# Reviewing a nanobody against pyridoxamine 5'-phosphate oxidase

The target is a pyridoxamine 5'-phosphate oxidase from Actinomycetes, possibly a single domain of the full protein.

Target sequence: MSATTSVELTKAERELLARPLHAILTVAPLPGRRPTPRPVWFEHQPDGSVEIITFARAGRVRRIREDPWAAVLVAAPPGEPEHWVSLEGPASIETDGVADVWRRIAGRYWDLGDPEKRATVEGFLEAEDPVRIVVRPAKVARGG

The binder is a nanobody, numbered sequentially along its chain rather than by an antibody scheme.

Starting sequence: EVQLVESGGGLVQAGGSLRLSCVASGISVSTNDMAWYRQPPGNERDWVATIFDLILGYADSVKGRFTVSRDNAKNTLYLQMNSLEPEDTATYYCWDYDEEIWGQGTLVTVSS

Here is the predicted structure of the unmutated complex.
Amino acid sequence: MSATTSVELTKAERELLARPLHAILTVAPLPGRRPTPRPVWFEHQPDGSVEIITFARAGRVRRIREDPWAAVLVAAPPGEPEHWVSLEGPASIETDGVADVWRRIAGRYWDLGDPEKRATVEGFLEAEDPVRIVVRPAKVARGG
Amino acid sequence: EVQLVESGGGLVQAGGSLRLSCVASGISVSTNDMAWYRQPPGNERDWVATIFDLILGYADSVKGRFTVSRDNAKNTLYLQMNSLEPEDTATYYCWDYDEEIWGQGTLVTVSS
């Protein structure tokens, strides 16, 4: 069975996802806990997947390993017409290609020509075991 | 069994600096979403700063002056406070969003 079901996005939705907005990430909670949405940096890929970089020891990584699902919501900022997209589906933790994905994602949000920001971005790679969260959307919700 | 213990508070003149520490036990500061709050005398607790991986949030009143960070080896959350003002006088608390636990607080007094 394919890990990715084809989800159709409009041009406006793809444009929204291409902007360096924060995505709101939700993962399945641990047993006895409630879900906790969190802002993250992300990149929506041409193949429809969503990439997020975090520490391997982060609680959200454990939760994905135990229940491999995630939802990502992106909404237009206040002052623009209401427009949002929520993508959800299977999620996996992957350890290859982390540095290239991280640098690409960071460059979406920060000017890496700034030496302090570049040093922070490179220092994150030297932190313990950064990993990729890869979400492969199977369902879309939308509004606005 | 989960405990958060703040320290580093004290009396400081306006314009000075302090670094607060929050030592955790029973949880890991590197895996949990953490924050600093403060309670000015006679007031409610106000949010100061939050740390989720590299996503940092700061209250407008402290932006550019305060920095939250953590040291995983010491299981400690820090709040570096620079350019302190008398309005920063408060008891400062660390908070673990995942465990919903407060520390006991550390008092910071900023004199003019």

The site on the target combines arginines (R38, R57, R60) with nonpolar surface from a strand (P39, V40), a loop (W41) and helices (W102, F124). The starting binder meets it with S30, T31 and D33 in CDR1, F52 through I55 in CDR2, and D98 in CDR3. Every structure and binding outcome here is computed, not measured.

## Contacts from the three CDRs

The D98→K variant is predicted to lose affinity for the target. In CDR3, the binder's D98 forms a salt bridge with target R38, whereas the lysine variant cannot be placed with confidence. Reversing the charge probably turns an attraction into a repulsion, and D98 stays.

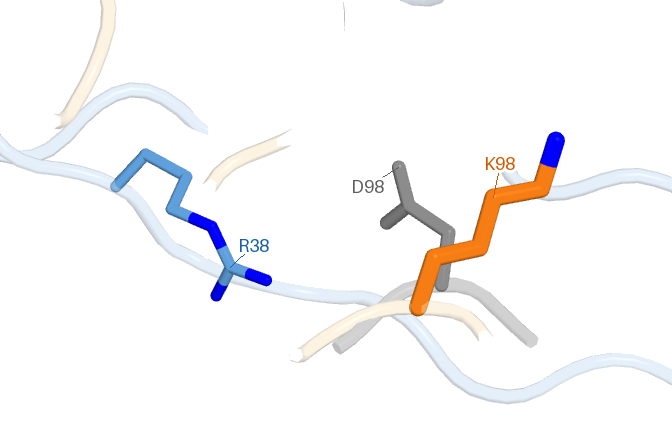
D98→K beside target R38, with the old side chain gray, the new one orange and target residues blue. Throughout, dashed lines are the polar contacts of just the one model drawn; the text counts only contacts that most of the models share.

With L54→R, the binder is predicted to hold the target less firmly. Its L54, in CDR2, lies against target W102 and F124, and arginine here leaves the binding mode uncertain. Burying a charge in this aromatic patch is likely to be costly, so leucine is retained.

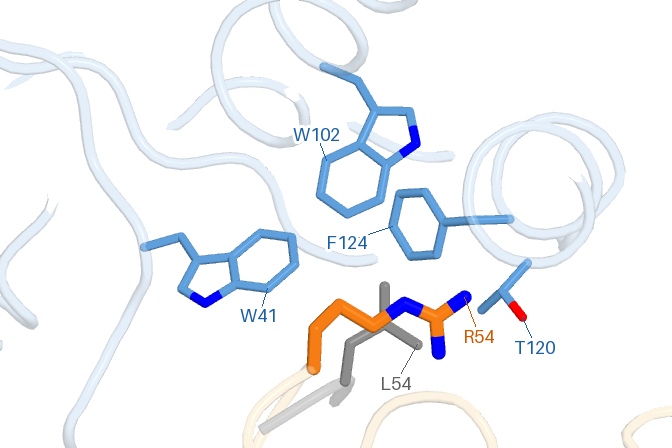
L54→R with target W41, W102, T120 and F124.

With S30→K, this binder is expected to grip the target about the same. The CDR1 serine hydrogen-bonds to target R57, while lysine reaches target F55 and E128 instead. The binder's D33 also stops packing against target R38. The exchange appears roughly even, and the running best keeps S30.

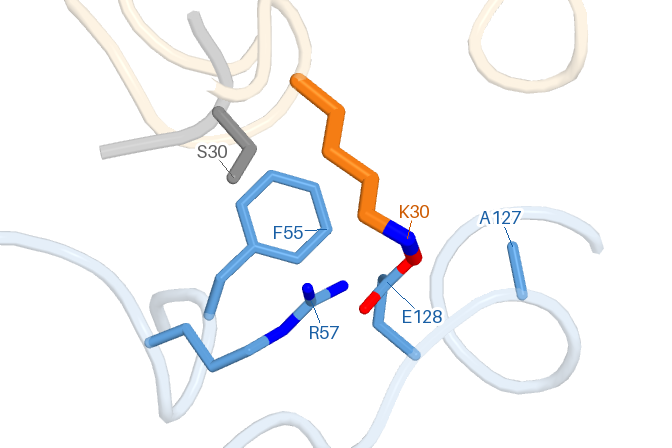
S30→K with target F55, R57, A127 and E128.

The V29→F variant is predicted to gain affinity and becomes the running best. Valine at this CDR1 position has no consistent contact with the target. Phenylalanine just grazes target R57, and the binder's framework residue N72 now rests against target E128. The larger side chain may help the loop settle, though such a light contact explains little by itself.

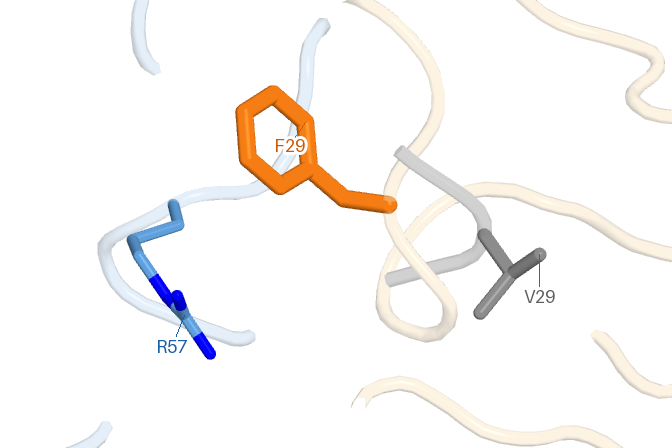
V29→F beside target R57.

## Around target R38 and P39

With Y97→R, the modelled binder holds the target less firmly. In the running best, Y97 of CDR3 packs against target R38, but the arginine variant has no reliable placement. The change removes a broad ring and probably sets two positive charges side by side. Y97 stays.

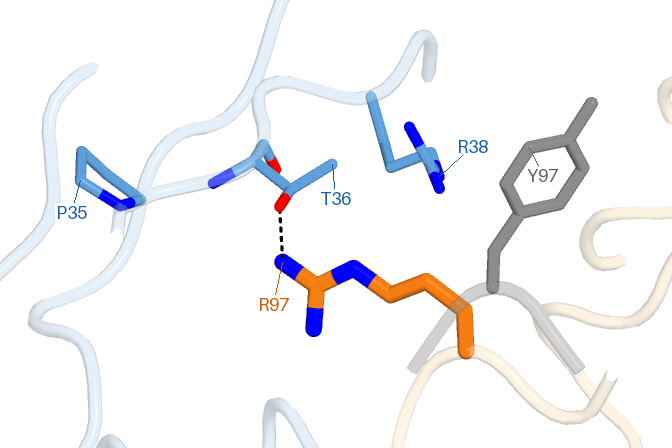
Y97→R with target P35, T36 and R38.

With F52→D, this binder is predicted to grip the target far worse. Its F52, in CDR2, covers target R38 and P39, and with aspartate the complex is no longer modelled with confidence. An acid might seem a natural partner for R38, but this spot appears to need nonpolar packing. The change is dropped.

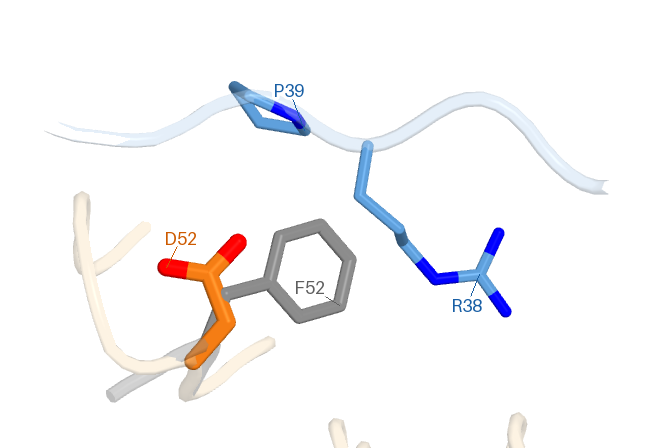
F52→D with target R38 and P39, the variant laid onto the earlier design's pose.

The F52→I variant is predicted to gain a great deal of affinity and becomes the running best. Isoleucine touches the same target residues, R38 and P39. Relative to the previous running best, the binder's L54 gains packing on target F124, and its D98 gains a salt bridge to target R63. A smaller side chain that is still hydrophobic may let the neighboring loops seat better.

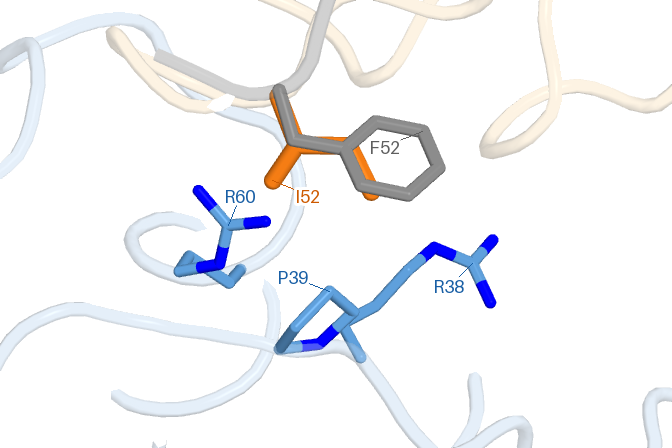
F52→I with target R38, P39 and R60.

With N32→T and Y97→V together, the binder is expected to hold the target less firmly, and neither change is kept. In CDR1, N32 hydrogen-bonds to the backbone of target G59, whereas threonine packs against target F55 and A58. Valine at 97 still touches target R38. The binder's T31 loses its packing on target F55 and R57 and its hydrogen bond to the R57 backbone. A disturbed CDR1 is a plausible cause, but the two changes cannot be separated.

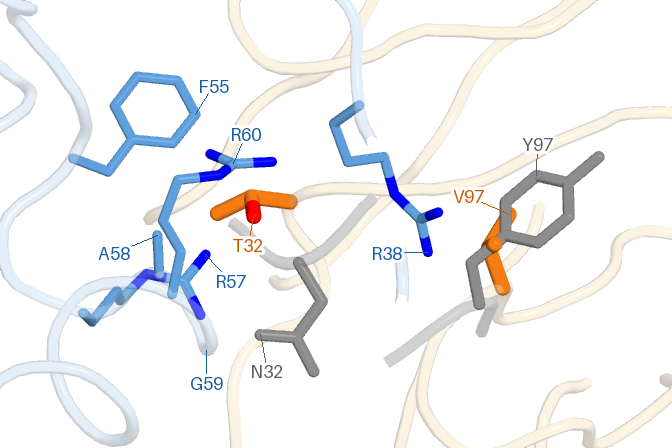
N32→T and Y97→V with target R38, F55, R57, A58, G59 and R60.

## The acids and nonpolar residues of CDR1 and CDR2

With I52→F and I55→F, this binder is predicted to grip the target far worse, so both isoleucines stay. Each ring keeps the target partners of the residue it replaces: R38 and P39 for position 52, and H22, P39, V40 and W41 for position 55. Elsewhere, the binder's D53, L54 and N72 lose packing on target T54, T120 and E128, respectively. Extra bulk may lift CDR2 out of place. However, undoing the favorable change at 52 could account for the loss alone, so this says little about phenylalanine at 55.

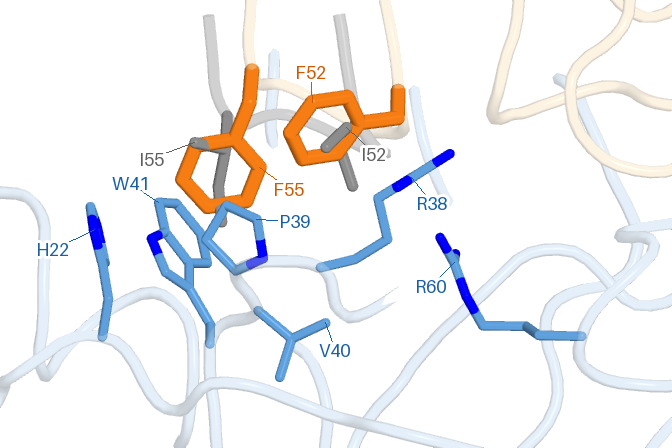
I52→F and I55→F with target H22, R38, P39, V40, W41 and R60.

The D33→T variant is predicted to lose affinity and is set aside. In the running best, D33 forms salt bridges with both target R38 and R60. Threonine packs against R38 and hydrogen-bonds to it, but has no charge to pair with either arginine. The binder's T31 again loses target F55 and R57, which a new contact between its N72 and target F55 apparently does not offset.

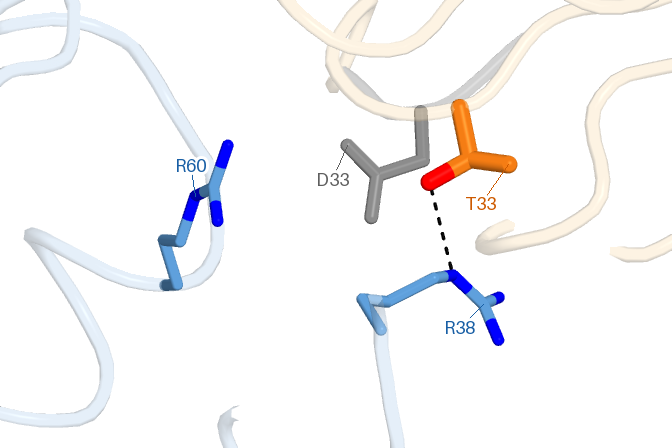
D33→T with target R38 and R60.

With F29→V and I55→P, the binder is predicted to hold the target far less firmly, and the pair is discarded. Valine gives up the packing that F29 now makes on target R57. Proline leaves target H22, P39, V40 and W41 and only brushes target W110. The binder shifts, and its T31 and N32 lose their hydrogen bonds to the target backbone. Proline may distort the CDR2 turn, although reverting position 29 probably contributes too.

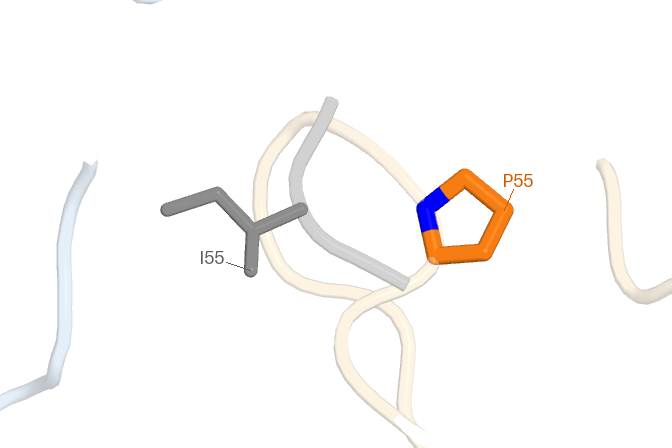
I55→P, with the old binder laid onto the new pose and no target residue close enough to draw.

With D53→S, this binder is expected to grip the target far worse. In CDR2, D53 hydrogen-bonds to target T54, packs against target T54 and F55, and forms a salt bridge with target R60. Serine manages only a faint contact with target F124, and the binder's N32 loses its bond to target G59. The carboxylate seems to be an anchor that a short, neutral hydroxyl cannot replace, and it stays.

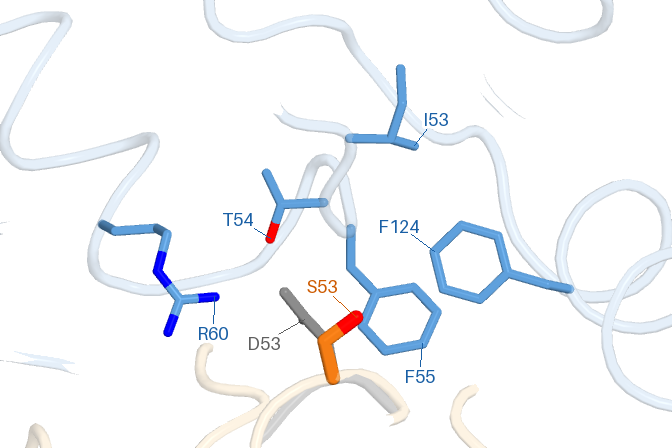
D53→S with target I53, T54, F55, R60 and F124.

The D33→Q variant is predicted to lose much affinity and is not kept. Glutamine hydrogen-bonds to and packs against target R38, but both salt bridges disappear. The binder's T31 loses target F55 and R57, while its N32 picks up target F55 and A58, and its N72 also meets target F55. Lost charge and a rearranged CDR1 probably both matter, though the contacts do not show clearly why glutamine fares worse than threonine.

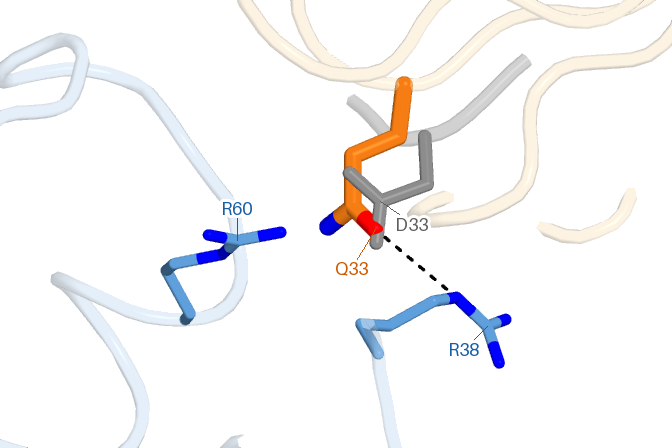
D33→Q with target R38 and R60.

With I55→N, the modelled binder holds the target far less firmly. Isoleucine spans target H22, P39, V40 and W41, while asparagine only skims the first two. The binder's L54 also loses packing on target W41, and its D33 on target R38, although its E99 gains a backbone hydrogen bond to target R33. This single change suggests that the patch needs a nonpolar side chain, and I55 remains.

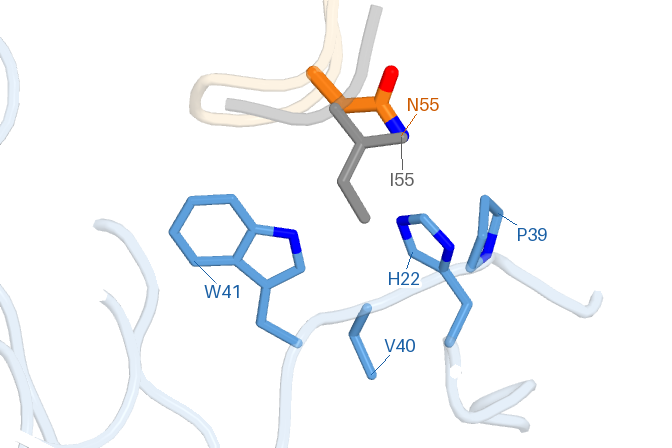
I55→N with target H22, P39, V40 and W41.

With D33→E, this binder is predicted to grip the target worse, so aspartate stays. Glutamate preserves the salt bridges to target R38 and R60, yet T31 loses the same contacts as in the other variants at 33. The binder's S30 gains packing on target R57, and its N32 on target F55 and A58. Charge alone seems insufficient: the exact reach and shape of aspartate may be what holds CDR1 in register.

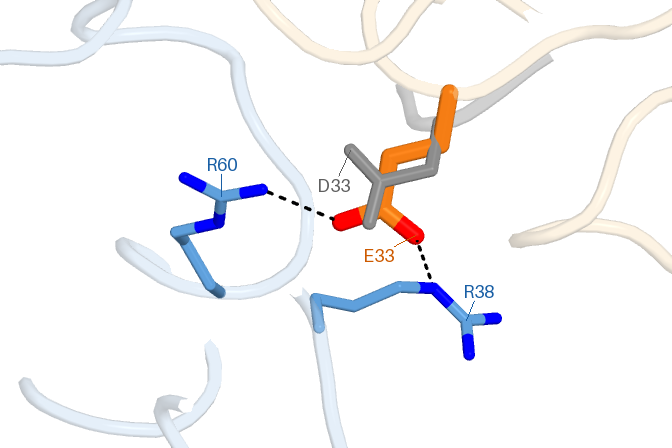
D33→E with target R38 and R60.

## Target R57, R38 and the aromatic pocket

The variant carrying F29→L and L54→I is predicted to gain affinity and becomes the running best. Leucine at 29 keeps the packing on target R57. Isoleucine at 54 retains target W41, W102, W110, T120 and F124, and adds V121. The binder's D53 now packs against target F124, and its N72 and E99 gain backbone hydrogen bonds with target R57 and R33, respectively. Its N72 loses a hydrogen bond to target E128, and its Y97 leaves target R38. The pocket may be better filled, but neither change can be credited alone.

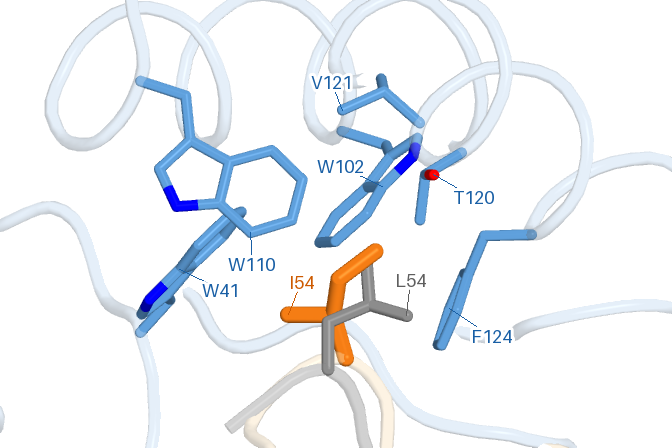
L54→I with target W41, W102, W110, T120, V121 and F124.

With L29→A and D98→N, the binder is expected to hold the target far less firmly, and both changes are dropped. Alanine trades packing on target R57 for a backbone hydrogen bond, and asparagine reduces the salt bridge with target R38 to a hydrogen bond. The binder's T31 loses target F55 and R57, while its N32 gains target F55 and A58, and its I52 gains target R38. Lost bulk, lost charge or both could be responsible.

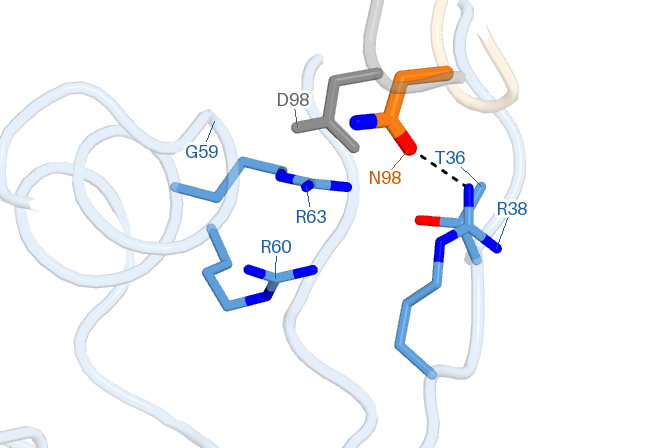
D98→N with target T36, R38, G59, R60 and R63.

With I54→G, this binder is predicted to grip the target far worse. Isoleucine fills the pocket of target W41, W102, W110, T120, V121 and F124, and the glycine variant finds no dependable binding mode. Removing the side chain presumably empties the pocket and loosens the turn, so I54 stays.

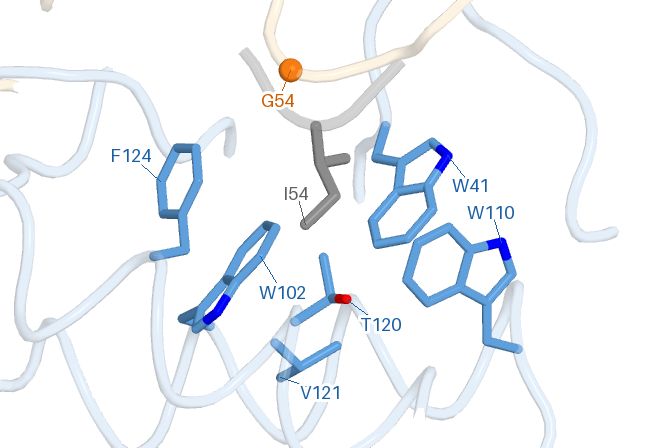
I54→G with target W41, W102, W110, T120, V121 and F124, the variant laid onto the earlier design's pose.

## What the target wants

The best design overall carries V29→L, F52→I and L54→I. It is predicted to bind far better than the starting nanobody, and its interface is modelled with confidence.

Final sequence: EVQLVESGGGLVQAGGSLRLSCVASGISLSTNDMAWYRQPPGNERDWVATIIDIILGYADSVKGRFTVSRDNAKNTLYLQMNSLEPEDTATYYCWDYDEEIWGQGTLVTVSS

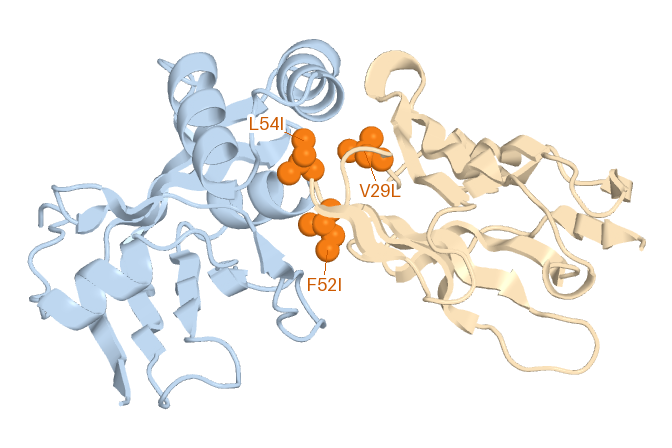
The final complex, with the target pale blue, the binder pale orange and side chains that differ from the start as orange spheres.

The predictions favor a compact, nonpolar CDR2, with isoleucine at 52 against target P39, at 54 in the aromatic pocket, and at 55 over target H22, P39, V40 and W41. Around this core they favor aspartates: binder D33 between target R38 and R60, D53 against target T54 and R60, and D98 against target R38.

In CDR1, the models prefer a sizeable hydrophobic residue at 29 beside target R57. The hydrogen bonds from binder T31 and N32 to the target backbone look worth preserving, since many weaker variants lose them. Position 30 tolerates lysine without a predicted gain.

The predictions argue against positive charge at binder positions 54, 97 and 98, an acid or a return to phenylalanine at 52, glycine at 54 and a polar residue at 55. They also disfavor serine at 53 and every replacement tried for D33, even glutamate.